A binder for this helical face of the flagellar protein FliT has a mixed chemical problem to solve. Hydrophobic side chains lie among acidic and basic ones, and covering them means displacing water from charged groups nearby. The binder here is a nanobody, and both chains are numbered sequentially, without an antibody numbering scheme. Every structure and outcome is computed, with no laboratory measurement behind it.

Target: MSLNRVTSSQVKDSETRAYCNELVSLIADSEDWDIEQALNIHNQLDTYMGESLKHNQSFYSESELEFLIAFLAKLSTIFDSEKQKLAIEIIKKQKSKGAVSKYKSNI

Starting nanobody: QLQLVESGGGLVQAGGSLRLSCTASGSTDNMGWFRQGPGKEREFVAYIRWDDGSTYYADSVKGRFTISRDNAKNTLYLQMNSLKSEDTAVYYCAASTRPLSFAFGVWGKGTRVTVSS

A model of the two together, with the target as the first chain:
């Protein structure tokens, strides 16, 4: 799965596009990306979109909203996949720690 | 924690219809339907805004699918008409839990829809 850079023909607002492309650079252009940093930028984008629409219900066109919703859905899938990988790794470490700890405690 | 449970999936012939339901165990904000076909990435299907009820659809389903929400039942619906083999997928319900948010933090486990020719 890859994110593509967002152009002005897809999203006119430059601030929205800057957030999107910051995420693209972090996730798609790097093999070694930080999920916490990506979540932080994602939350900033989401907040900016919500506040912009609150102040101006026509801030995005219908096609722009459709694109942005799809973009955010892709991000959610990417974050869920990464969270699952990290959770599996944590569970494996806890099982290894638990097995060692139980052995030490019960012997 | 907030849970979303989809239902209504099944086997249907091309040209047929299905209605999917998604019941939430607690408060939600914006909600949507997504799907993942065999060997494909999860894709957007339909979205409904909490505050004004505005609806948005992927081009591939416009005119055929209708998203709606019953706030009294805490349930999201997807009416799927004129089904095509391309609509075969696992369908996921998703919700935001923050006001005005477009970020989907909660996902259901999915319901399978198979469209036979």
């Amino acid at each position: 799965m890859s994110l593509n850079r967002v152009t002005s023909s897809q999203v006119k607002d430059s601030e929205t596009r800057a957030y999107c492309n910051e995420l693209v650079s972090l996730i798609a252009d790097s093999e070694d990306w930080d999920i916490e940093q990506a979540l932080n930028i994602h939350n900033q984008l989401d907040t900016y979109m919500g506040e912009s629409l609150k102040h101006n219900q026509s801030f995005y066109s219908e096609s722009e909203l459709e694109f942005l919703i799809a973009f955010l859905a892709k991000l959610s899938t990417i974050f869920d996949s990464e969270k699952q990988k990290l959770a599996i790794e944590i569970i494996k470490k806890q099982k290894s720690k638990g097995a060692v700890s139980k052995y030490k405690s019960n012997i | 924690q907030l849970q979303l449970v989809e239902s209504g999936g099944g086997l249907v012939q091309a040209g047929g219809s299905l209605r999917l339901s998604c019941t939430a165990s607690g408060s939600t904000d914006n909600m949507g339907w997504f799907r993942q076909g065999p060997g494909k990435e999860r894709e957007f299907v339909a979205y409904i805004r909490w505050d004004d009820g505005s609806t948005y659809y992927a081009d591939s389903v416009k005119g055929r699918f209708t998203i709606s929400r019953d706030n009294a039942k805490n349930t999201l619906y997807l009416q799927m008409n004129s089904l095509k083999s391309e609509d075969t997928a696992v369908y996921y319900c998703a919700a935001s839990t923050r006001p005005l948010s477009f970020a989907f933090g909660v996902w259901g486990k999915g319901t399978r829809v198979t469209v036979s020719s």

The starting design serves as the current lead. The first mutant, Y56R, replaces a tyrosine that rests against target E62 and L65. It is predicted to be harmless but no better, and is not kept. The arginine retains E62 and gives up L65 for a hydrogen bond to the backbone of target Q57, apparently an even trade.

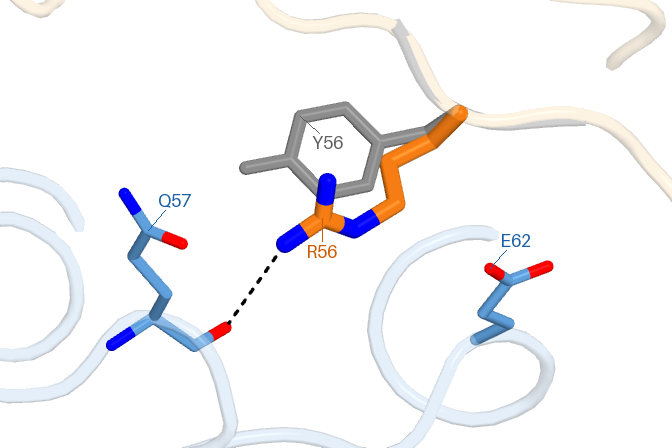
Y56R near target Q57 and E62, with the old binder laid onto the new pose, the old side chain gray, the new one orange and target residues blue. The close-ups each come from a single predicted structure, whose polar contacts are dashed; the text follows the consensus of the predictions, so the two can differ.

Y56I/S101N/F102K/F104N changes that tyrosine and three residues of the binder's third hypervariable loop. S101 and the F102 backbone hydrogen-bond to target D46, the F102 ring lies against M49, L53 and I69, and the F104 backbone bonds to S76. The predicted effect is strongly negative, and the binder can no longer be placed reliably. A lysine among hydrophobic residues is a plausible cause, though the four substitutions cannot be separated.

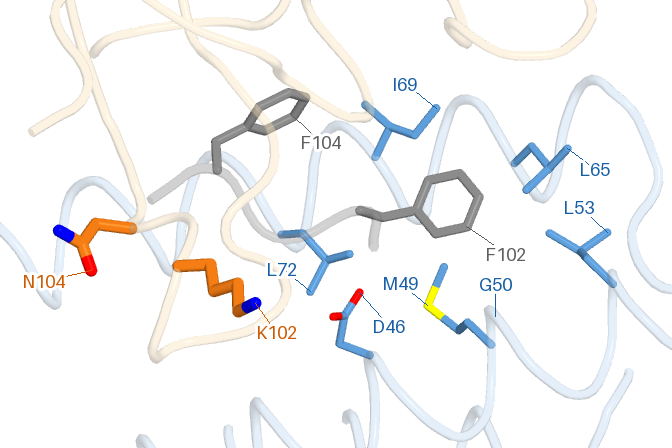
F102K and F104N laid onto the earlier pose, near target D46, M49, L53 and I69.

In W50L/D51S/S96T/A103V, only A103 has a steady target contact to begin with, a backbone hydrogen bond to D46. This mutant is expected to be a stronger binder and becomes the current lead. V103 sits against target H42 and D46 without that bond, while binder L100 reaches G50 and F102 reaches L72. The larger side chain at 103 may fill spare room, but the other substitutions could contribute by adjusting the loops.

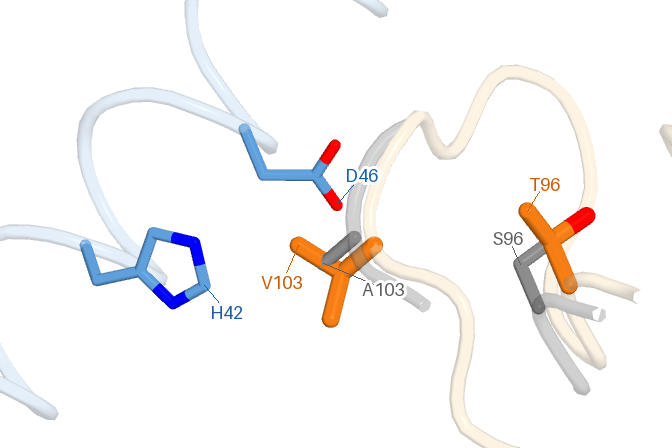
A103V and S96T, with target H42 and D46.

S101N lengthens the polar side chain that hydrogen-bonds to target D46. The predicted effect is neutral, so serine stays. Asparagine bonds to D46 through both side chain and backbone, but neighboring L100 leaves target G50 and K54, which may cancel any benefit.

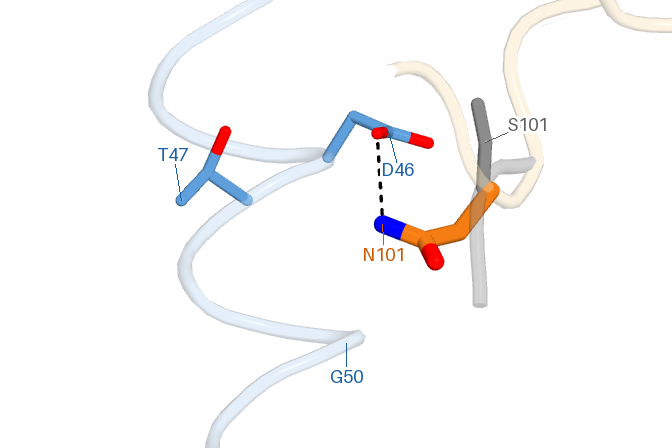
S101N beside target D46, T47 and G50.

Y56H/L100G/F102R/V103N alters four packing residues: Y56 covers target E62, L65, E66 and I69, L100 meets G50 and K54, F102 lies in the hydrophobic patch around L53, and V103 touches H42 and D46. The result is a large predicted loss, with no dependable binding arrangement. Removing so much nonpolar surface at once probably undermines the interface.

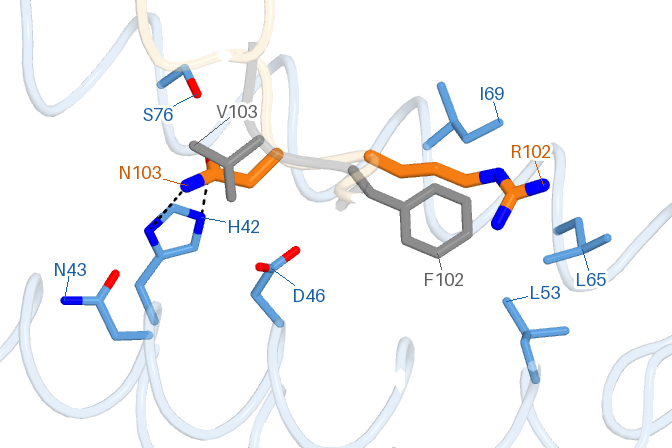
F102R and V103N, with target H42, D46, L53 and I69.

Y47L/L100K/F102N/V103T changes the same three loop residues along with binder Y47, which touches target I69. It is predicted to be severely damaging, and its position on the target is uncertain. The loop again exchanges hydrophobic side chains for polar ones, a likely cost that cannot be assigned to any single substitution.

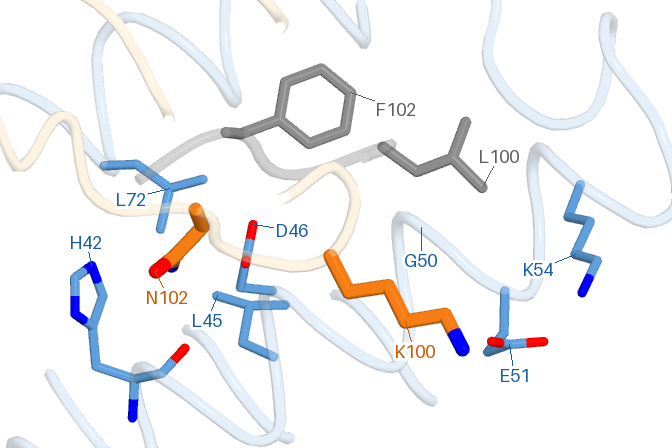
F102N and L100K laid onto the earlier pose, near target D46, G50, K54 and L72.

Y47I, on its own, replaces the binder's aromatic contact with target I69 by a branched aliphatic side chain. It is predicted to be tolerated, without displacing the current lead. Isoleucine still reaches I69, suggesting that this contact needs neither the ring nor its hydroxyl.

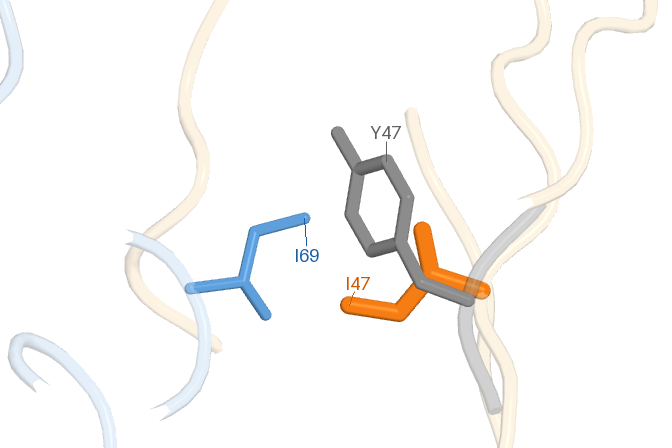
Y47I beside target I69.

F102I removes the ring that contacts target M49, L53, L65, I69 and L72, at a residue whose backbone bonds to D46. Predicted binding is essentially unchanged, and phenylalanine is retained. Isoleucine loses L53 and the backbone bond, but keeps the other four contacts and adds target L68. A sizable aliphatic group can apparently serve this patch too.

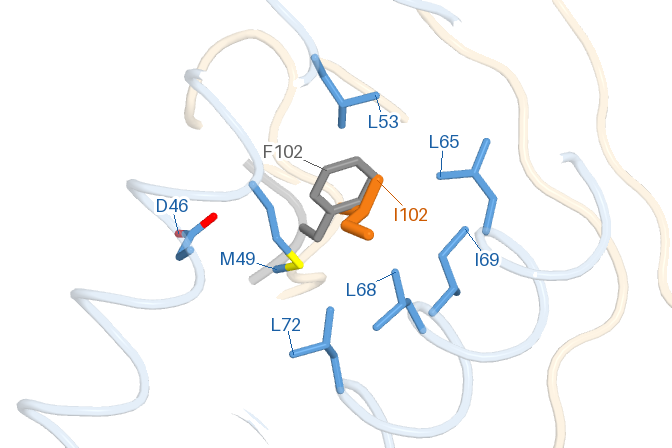
F102I among target M49, L53, L65, L68, I69 and L72.

D29G removes the side chain of a binder aspartate that has no steady contact with the target. The substitution is predicted to be harmful and is dropped. Glycine makes no contact either, while binder F44 and Y56 lose their packing against target E66. Extra loop flexibility might be responsible, but the contacts offer no direct explanation.

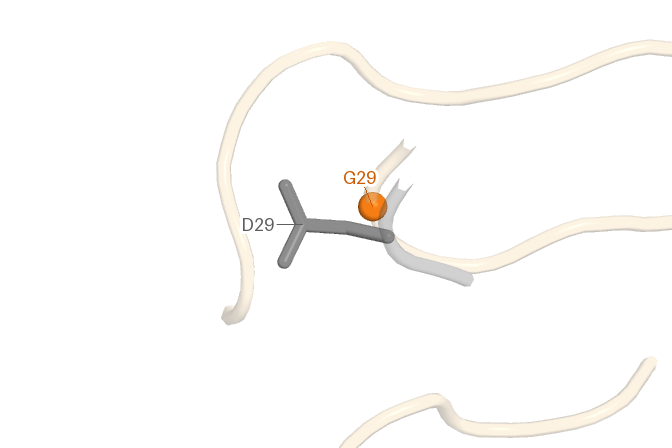
D29G, with no target residue close enough to be drawn.

F102W puts a larger, two-ring side chain where phenylalanine meets the target's hydrophobic patch. This mutant is expected to be a much weaker binder, and no trustworthy complex emerges. Since isoleucine is tolerated here, the likely trouble is excess bulk or the wrong shape.

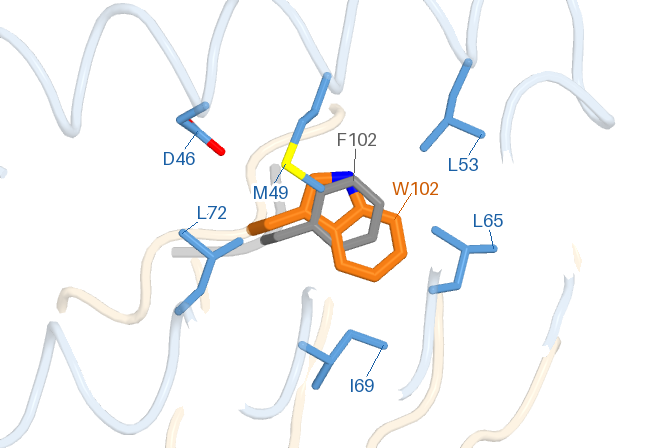
F102W with target D46, M49, L53, L65, I69 and L72.

F102D brings a short, negatively charged side chain to the same patch. The predicted effect is strongly negative, leaving the new contacts unresolved. Burying a carboxylate among nonpolar groups is costly, and nearby target D46 may repel it as well.

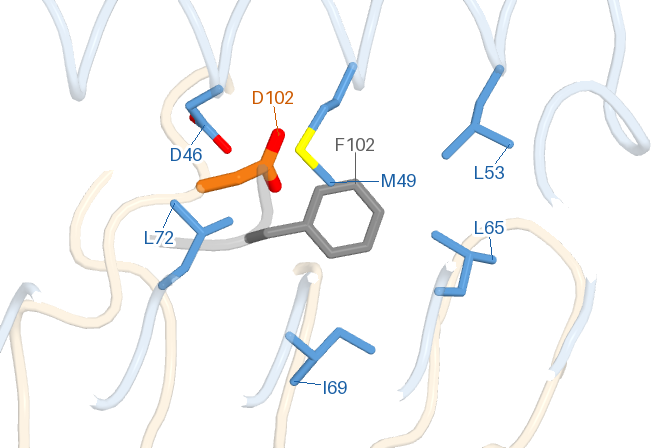
F102D laid onto the earlier pose, near target D46, M49, L53 and I69.

F102V keeps the residue facing that patch hydrophobic but makes it smaller. A large predicted loss follows, again without a reliable placement. Valine is just one carbon short of isoleucine, so the patch seems to demand a minimum reach as well as nonpolar character.

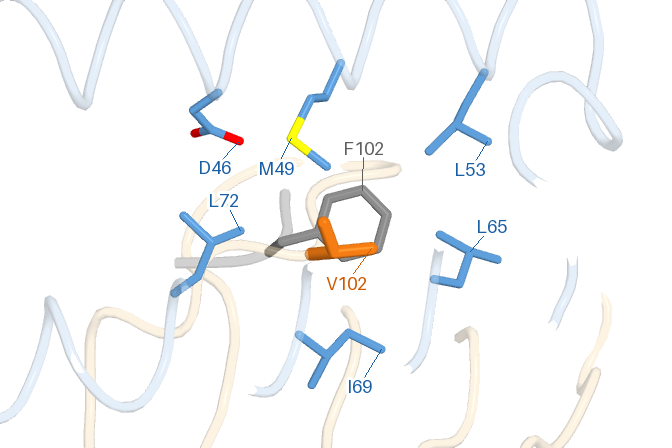
F102V with target M49, L53, L65, I69 and L72.

R98Y replaces the binder arginine that forms a salt bridge with target D46. It is predicted to be damaging, though less so than F102V, and the binding geometry becomes uncertain. Tyrosine cannot supply a positive charge, which probably accounts for the loss. The current lead keeps R98.

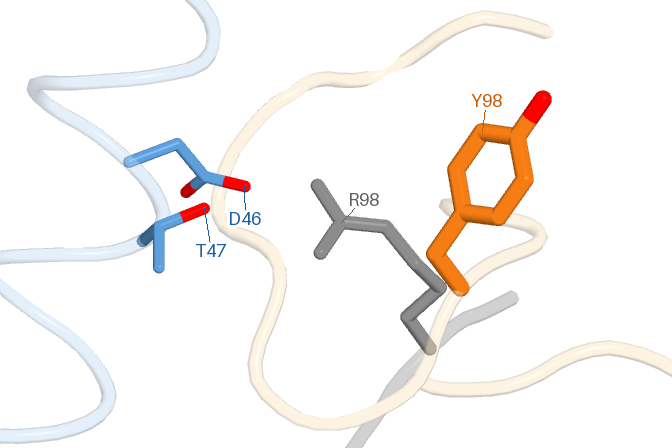
R98Y near target D46 and T47.

L100I swaps the leucine lying against target G50 and K54 for its isomer. The substitution is predicted to be harmless, with no gain to carry forward. Both contacts persist, so the position of the branch seems to matter little.

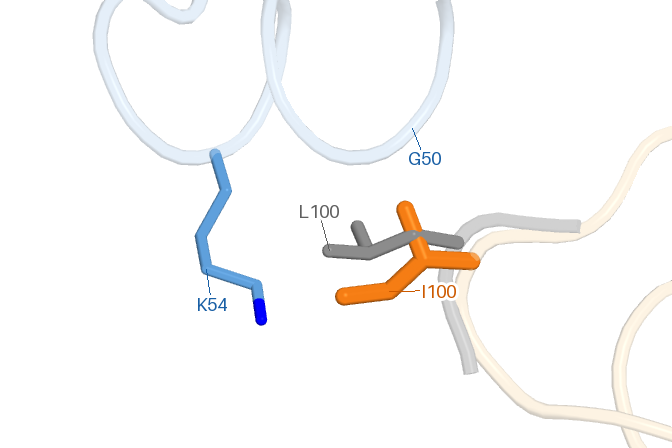
L100I beside target G50 and K54.

S101Y places a large aromatic residue where serine hydrogen-bonds to target D46. It is predicted to be advantageous and gives a new current lead. Tyrosine bonds to D46 through its backbone, lies along target D46, T47, G50 and K54, and hydrogen-bonds to E51. Binder L100 shifts from G50 and K54 to N43 and D46. Unlike asparagine, the ring covers the surface that L100 vacates, which may explain their different outcomes.

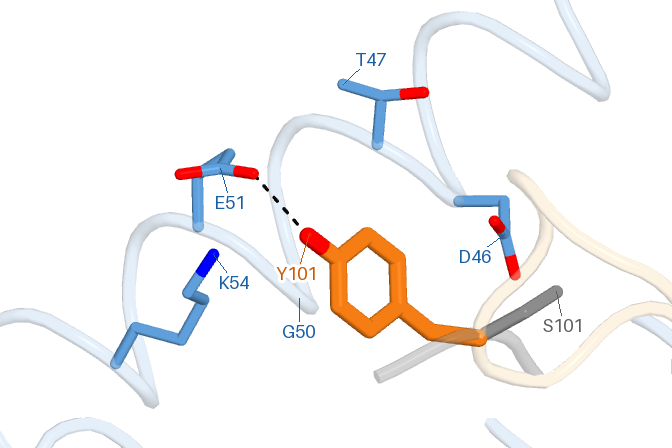
S101Y with target D46, T47, G50, E51 and K54.

V103H changes the valine that rests on target H42 and D46 and now also bonds to D46 through its backbone. The predicted effect is negative, so valine stays. Histidine keeps H42 and the backbone bond but loses the packing against D46, and a salt bridge from binder K62 to target E62 disappears. The larger, more polar ring probably fits this spot less well.

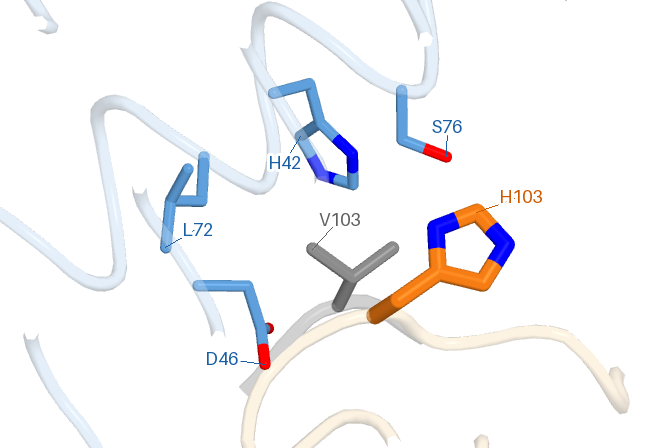
V103H with target H42, D46, L72 and S76.

Y56F removes the hydroxyl from a tyrosine that, in the current lead, touches only target L65. The result is a predicted gain, and the substitution is kept. Phenylalanine contacts target E62, L65, E66 and I69, and binder D59 no longer holds its negative charge close to E66, although Y47 loses I69. Without the hydroxyl, the ring may settle more closely against the helix.

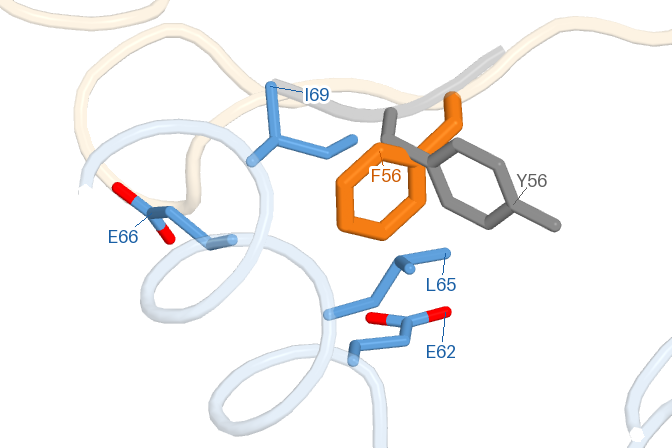
Y56F with target E62, L65, E66 and I69.

This mutant is the best design overall. It carries W50L/D51S/Y56F/S96T/S101Y/A103V, has a confidently modelled interface, and is expected to be a much stronger binder than the starting nanobody.

Final nanobody: QLQLVESGGGLVQAGGSLRLSCTASGSTDNMGWFRQGPGKEREFVAYIRLSDGSTFYADSVKGRFTISRDNAKNTLYLQMNSLKSEDTAVYYCAATTRPLYFVFGVWGKGTRVTVSS

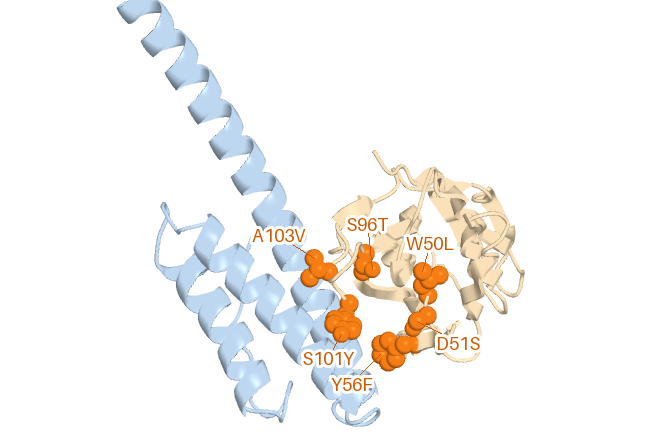
The final complex, with the target pale blue, the binder pale orange and the side chains that differ from the start as orange spheres.

The predictions favor an interface carried by binder residues 100 to 103, with support from position 56. Position 102 needs a hydrophobic side chain sized for the patch around target M49, L65 and I69: phenylalanine or isoleucine suits it, whereas valine, tryptophan and aspartate do not. Tyrosine is preferred at 101, where it spans the helix surface and reaches target E51. Valine fares better than histidine at 103, and leucine or isoleucine serves at 100, at least beside S101. At 56, phenylalanine is favored for covering target L65 and I69.

Target D46 is the polar center of the site, bonding to the backbone of binder residues 101 to 103. The predictions also favor keeping binder R98, although its early salt bridge to D46 is not among the final contacts, and D29, despite its distance from the target. Above all, they argue against replacing the loop's hydrophobic side chains with several polar or charged ones at once, or putting a charge or a poorly sized group at 102.